# Mutational analysis of a nanobody designed against an Enterococcus DUF4649 domain

The target is a DUF4649 domain-containing protein from Enterococcus, possibly represented here by a single domain.

Target sequence: MLEIHYLKNGSKEIATVESPERFLASQYLEVPPFEDHYPVEEVFLDGKRITLRDRTISGLFNYLNTK

Starting nanobody (VHH): QVQLVESGGGLVQAGGSLRLSCAASGYTSSINIMGWFRQAPGKEREGVAAMFLAIDLALYADSVKGRFTISRDKGKNTVYLQMDSLKPEDTATYYCAAGLPGGRYRTDRQWGQGTQVTVSS

Predicted complex (target, then binder):
Amino acid sequence: MLEIHYLKNGSKEIATVESPERFLASQYLEVPPFEDHYPVEEVFLDGKRITLRDRTISGLFNYLNTK
Amino acid sequence: QVQLVESGGGLVQAGGSLRLSCAASGYTSSINIMGWFRQAPGKEREGVAAMFLAIDLALYADSVKGRFTISRDKGKNTVYLQMDSLKPEDTATYYCAAGLPGGRYRTDRQWGQGTQVTVSS
Repeated sequence: MLEIHYLKNGSKEIATVESPERFLASQYLEVPPFEDHYPVEEVFLDGKRITLRDRTISGLFNYLNTK
Repeated sequence: QVQLVESGGGLVQAGGSLRLSCAASGYTSSINIMGWFRQAPGKEREGVAAMFLAIDLALYADSVKGRFTISRDKGKNTVYLQMDSLKPEDTATYYCAAGLPGGRYRTDRQWGQGTQVTVSS
């Protein structure tokens, strides 16, 4: 379970995605609610905090797409 | 290098079906996502369907959900797009794309040359 705390046009939002793979595939299709440039404040994967070098949606994608 | 070759396009009447194929060759062991995009003249390219290959996870654009099915052959680097209940607005050039791990997904896609699908009313 991926939990994403991000800013959408300055507003704080929290989204839950079933898995990293679902997040990756939805971003690949360019149909998700997440724009690449949205700032990411925090991310949790199965309850564990993830530290991002690039704190944006695109940075999260690149982090998860390393396998 | 990965090369993608699409096939299966053609002319079909509304309500009909087509099956597109995309065969990947070359440096294919690192492909993690394959998908289909389409572009009609004068419009932006849009995503249609994608599959995360390791777990056969399929996602679809809302406009094709329930009508199109992405699938693949296990053991081959070939994906298919079964297109049923076709509408004139499905008319476009359809492109296969492949994503690679470790790269920027949105900018590091490998693209095929495209196959034309025309749906007449």

Residues are numbered sequentially along each chain, without an antibody numbering scheme. All structures and binding changes are computational predictions, untested by experiment.

The starting design sits mainly against the target's helices. CDR2 lies along the stretch from E21 to L29, while CDR1, framework residue F37 and CDR3 surround target Y28. The binder's N32 and L100 hydrogen-bond to target N65, and its R106 and R109 form salt bridges with target D36 and E30, respectively. All mutations are in the binder, and each variant is built on and compared with the running best, initially this design.

1. I55T/R106L alters a CDR2 isoleucine resting on target E21 and a CDR3 arginine that contacts target Q27, E30 and D36. The pair lowers predicted affinity and is discarded. No reliable pose emerges. Removing a positive charge beside two acidic residues is a plausible cause, but I55T may also contribute.

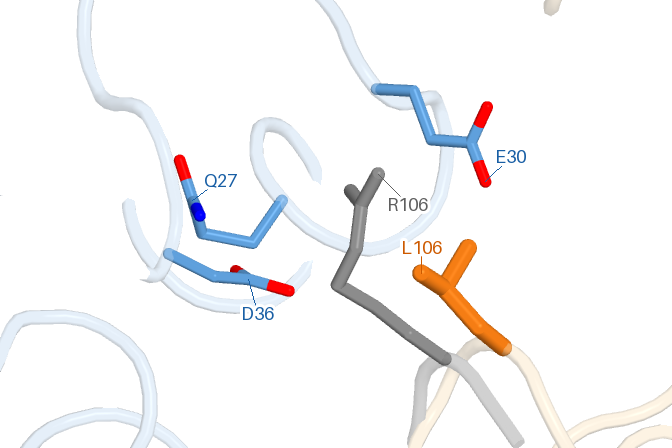
R106L beside target Q27, E30 and D36, with the old side chain gray, the new one orange and target residues blue. Throughout, dashed lines are the polar contacts of just the one model drawn; a bond that most other predictions lack is treated as absent in the text.

2. G35F replaces a CDR1 glycine that only grazes target Y28. The modelled interaction loses strength against the running best, which stands. The variant cannot be placed with confidence, perhaps because a phenyl ring crowds the space that Y28 occupies.

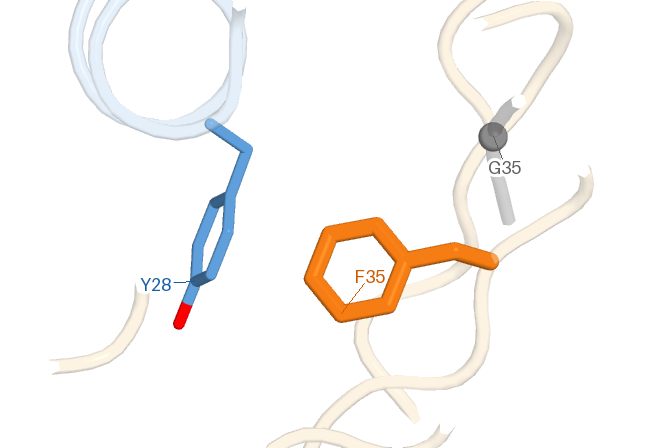
G35F near target Y28.

3. P101R changes a CDR3 proline in marginal contact with target N65. The predicted effect on binding is an improvement, and the mutation is carried forward. The arginine also only brushes N65, and a few contacts with target Q27 and Y28 disappear, so the contacts do not explain the gain. Relief of proline's backbone constraint is one possibility.

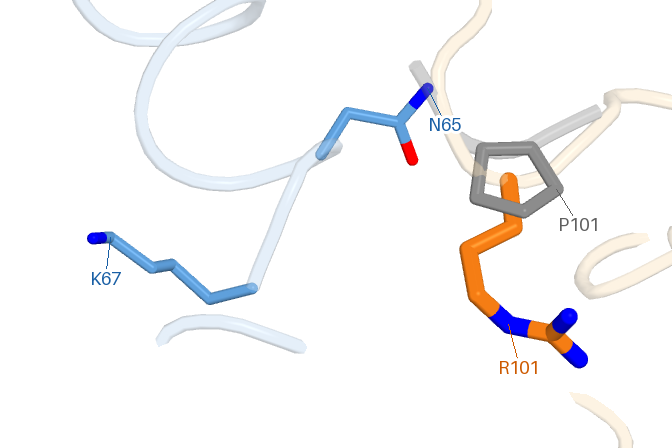
P101R with target N65 and K67.

4. A58T/G103S changes a CDR2 alanine with no persistent target contact and a CDR3 glycine whose backbone hydrogen-bonds to target N65. The pair is computed to enhance affinity and becomes the running best. T58 lightly touches target R22, and S103 keeps the backbone bond. Serine might steady the loop, but neither mutation can be credited alone.

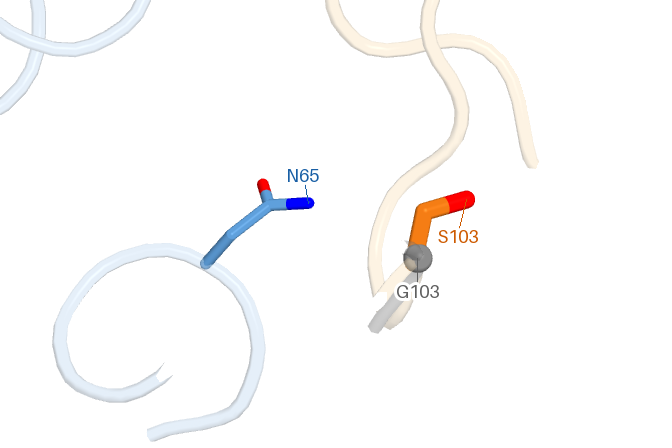
G103S with target N65.

5. F52Y/G99L alters a CDR2 phenylalanine lying against target E21 and L24 and a CDR3 glycine that scarcely reaches target Y28. With both installed, the nanobody is expected to be a superior binder, and both are kept. Y52 retains the phenylalanine's contacts, L99 nestles against target Y28, F61 and N65, and binder I33 now meets target A25. Leucine plausibly fills a partly aromatic hollow that glycine leaves empty, although this variant does not separate the two mutations.

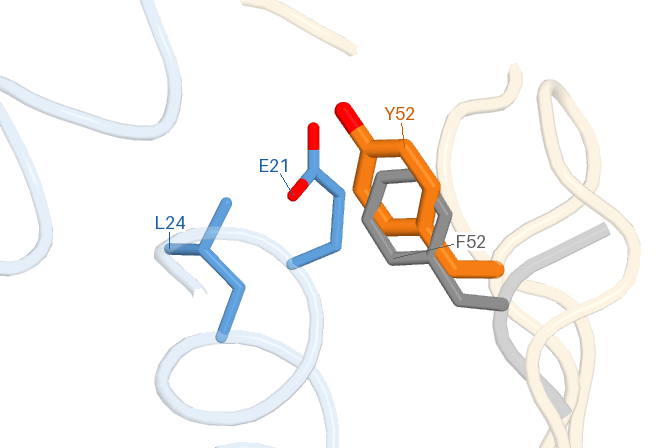
F52Y with target E21 and L24.

6. L57M/A97G/R101N changes a CDR2 leucine against target E21 and R22, a CDR3 alanine whose backbone bonds to target Y28, and the arginine skimming target N65 and K67. Predicted affinity improves over the running best, and all three are adopted. M57 and G97 preserve the earlier contacts, while N101 hydrogen-bonds to the backbone of target K67. Binder N32 gains a bond to the backbone of target N65, and the G102 and S103 backbones bond to target N62, though R106 packs less against target D36. The richer polar network may account for the gain.

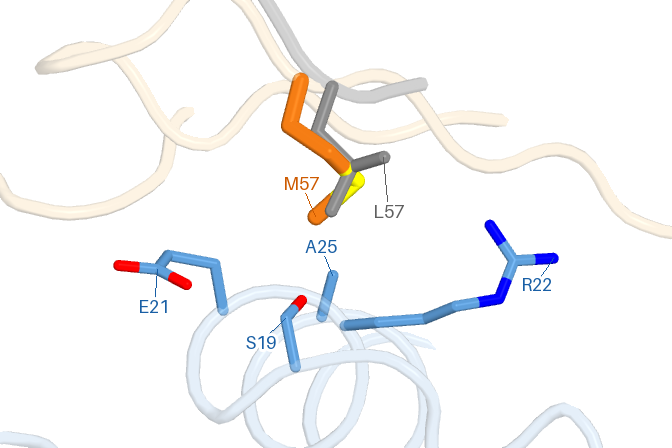
L57M with target S19, E21, R22 and A25.

7. M57L restores leucine where methionine lies against target E21 and R22. The reversion leaves predicted affinity about unchanged, and M57 stays. Leucine makes the same contacts, so either hydrophobic side chain seems adequate, and the preceding gain probably comes from A97G, R101N or both.

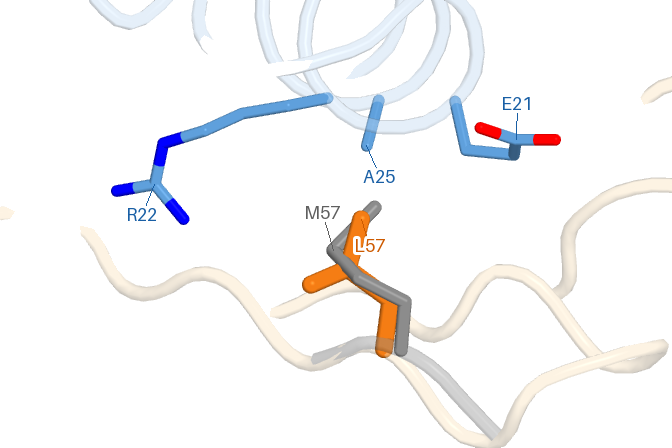
M57L with target E21, R22 and A25.

8. R106Y replaces the arginine that now lies against target Q27, E30, P33 and F61 and forms salt bridges with E30 and D36. The modelled interaction loses a great deal of strength, and the variant is dropped. Tyrosine still contacts much of this patch but cannot form salt bridges, and binder L99 loses touch with target N65. Packing apparently cannot substitute for positive charge here.

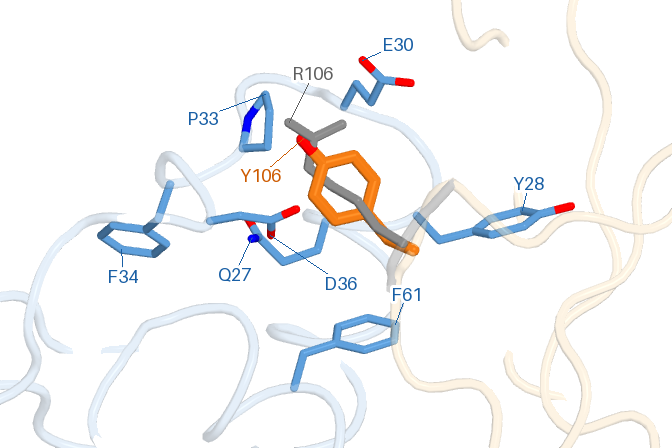
R106Y among target Q27, Y28, E30, P33, F34, D36 and F61.

9. L99P changes the leucine seated against target Y28, F61 and N65. The computed effect on binding is a large reduction, so leucine remains. No dependable pose is found. Proline probably lacks the reach to fill this site and may also distort CDR3.

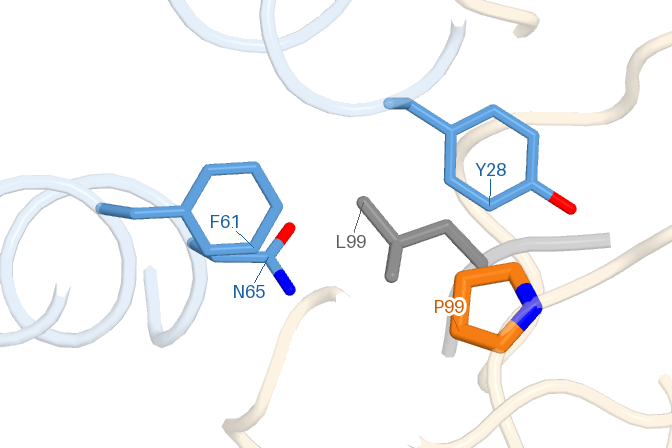
L99P with target Y28, F61 and N65.

10. A98I/L100T alters the residues flanking L99, whose backbones hydrogen-bond to target Y28 and N65, respectively. The pair is predicted to be strongly affinity-reducing and is rejected. T100 keeps its bond, but I98 only grazes Y28. Binder L59, L99 and N101 also lose contacts with target V31, N65 and K67, respectively. Two β-branched side chains may shift the loop, though their separate effects are unknown.

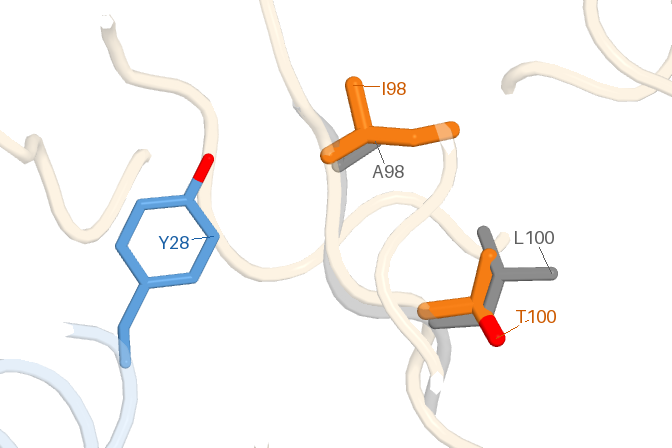
L100T and A98I, with target Y28.

11. Y52L replaces the CDR2 tyrosine, which now rests on target E21 alone. The nanobody is expected to be an inferior binder with this mutation, and Y52 is retained. Leucine touches both E21 and L24, and binder R106 regains packing with target D36, but I33 leaves target A25. The contacts give no clear explanation, although an aromatic ring may support the neighbouring residues better.

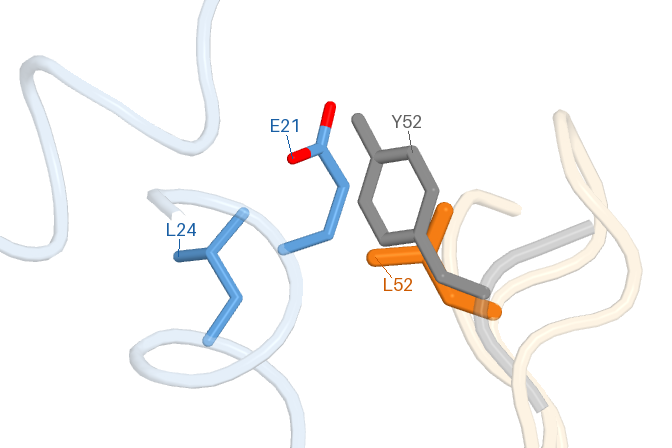
Y52L with target E21 and L24.

12. N101P returns proline to the position that hydrogen-bonds to the backbone of target K67. Predicted affinity falls far below that of the running best, which is unchanged. Proline merely leans on K67, and the bonds from binder N32 to the target N65 backbone and from G102 to target N62 vanish, while Y105 gains contacts elsewhere. As with P101R, the result suggests that proline hinders this part of the loop.

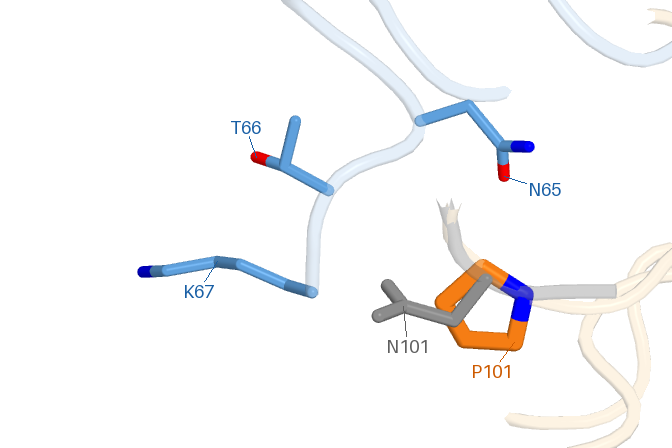
N101P with target N65, T66 and K67.

13. S103T adds a methyl group to the serine whose backbone bonds to target N62 and N65. Modelled affinity stays about the same, and serine is kept. T103 holds the N65 bond, but the loop's backbone bonds to N62 and binder Y105's contact with target S58 are lost, while R106 packs closer to target D36. Those N62 bonds may therefore be dispensable.

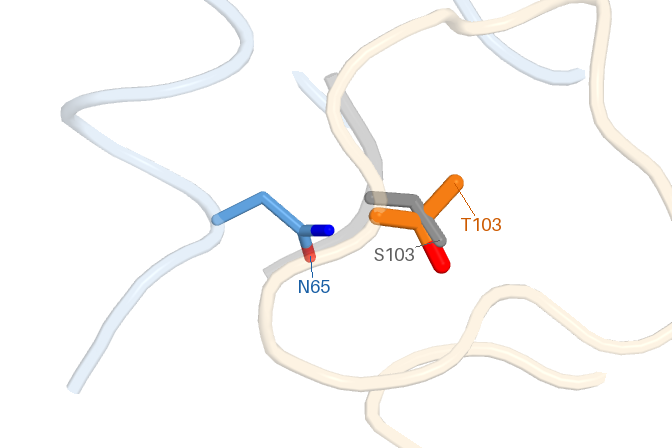
S103T with target N65.

14. L99V/G102L alters the leucine against target Y28, F61 and N65 and a glycine whose backbone bonds to target N62 and N65. The predicted interaction weakens sharply, and neither mutation is kept. The complex has no trustworthy pose. Valine may be too short for the hollow, leucine may disrupt a turn suited to glycine, or both.

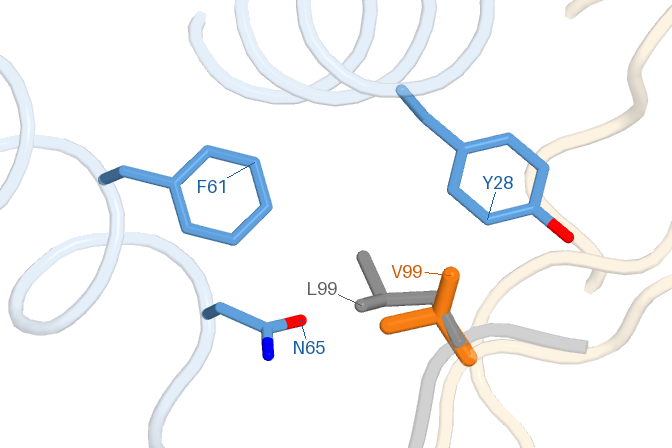
L99V overlaid on the earlier design's pose, with target Y28, F61 and N65.

15. Y105E/R106S changes a CDR3 tyrosine touching target S58 and the arginine paired with target E30 and D36. The computed effect is a severe reduction in binding, and the running best stands. E105 sits near the like-charged D36, S106 makes no lasting contact, and binder N32, L59 and G102 also lose interactions. Repulsion together with lost salt bridges is the likely cause.

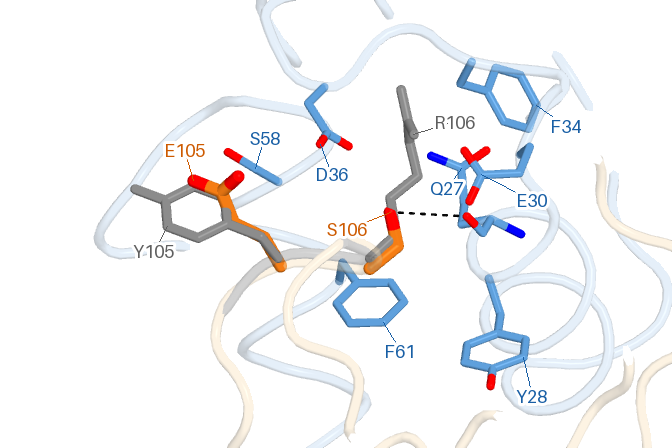
R106S and Y105E with target Q27, Y28, E30, F34, D36, S58 and F61.

16. L100N/N101S/G102N changes three consecutive CDR3 residues that hydrogen-bond to target N62, N65 and K67. The set is predicted to reduce affinity greatly and is discarded. N100 keeps its backbone bond to N65, but S101 and N102 only skim target N65 and T66, and binder N32, I33 and L99 lose contacts. Polar side chains alone appear insufficient without the loop geometry that aligns the bonds.

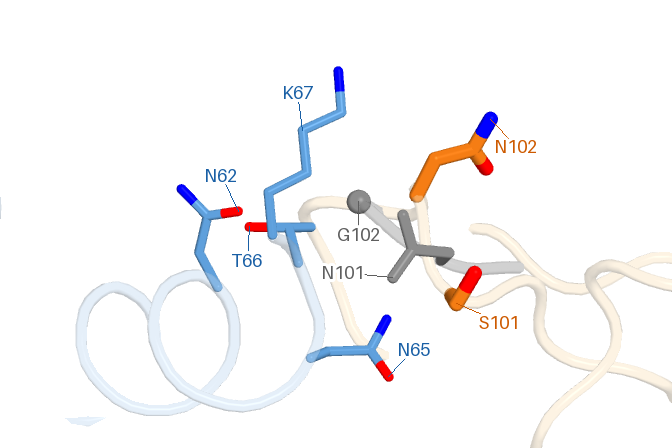
G102N and N101S with target N62, N65, T66 and K67.

The overall best is variant 6, which carries F52Y/L57M/A58T/A97G/G99L/P101N/G103S relative to the start. It is predicted to bind far better than the starting design, with a confidently modelled interface.

Final sequence: QVQLVESGGGLVQAGGSLRLSCAASGYTSSINIMGWFRQAPGKEREGVAAMYLAIDMTLYADSVKGRFTISRDKGKNTVYLQMDSLKPEDTATYYCGALLNGSRYRTDRQWGQGTQVTVSS

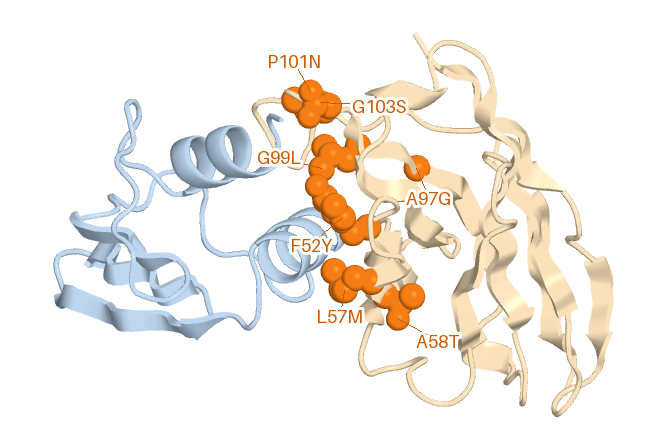
The final complex, with the target pale blue, the binder pale orange and side chains that differ from the start as orange spheres.

The predictions favor a binder that encloses target Y28, with leucine at position 99 reaching across to target F61 and N65 and small residues at 35, 97 and 98. They favor arginine at 106 to meet the acidic target pair E30 and D36, and a CDR3 segment from 100 to 103 that hydrogen-bonds around target N65 and K67, with asparagine at 101, glycine at 102 and serine or threonine at 103. Along the target's E21 helix, tyrosine is preferred to leucine at binder position 52, while 57 accepts leucine or methionine. Proline at 99 or 101, bulk at 35 and loss of the charge at 106 are disfavored. Larger residues at 98 or 102 and an acidic residue at 105 also look unfavorable, although these appear only in combined mutations.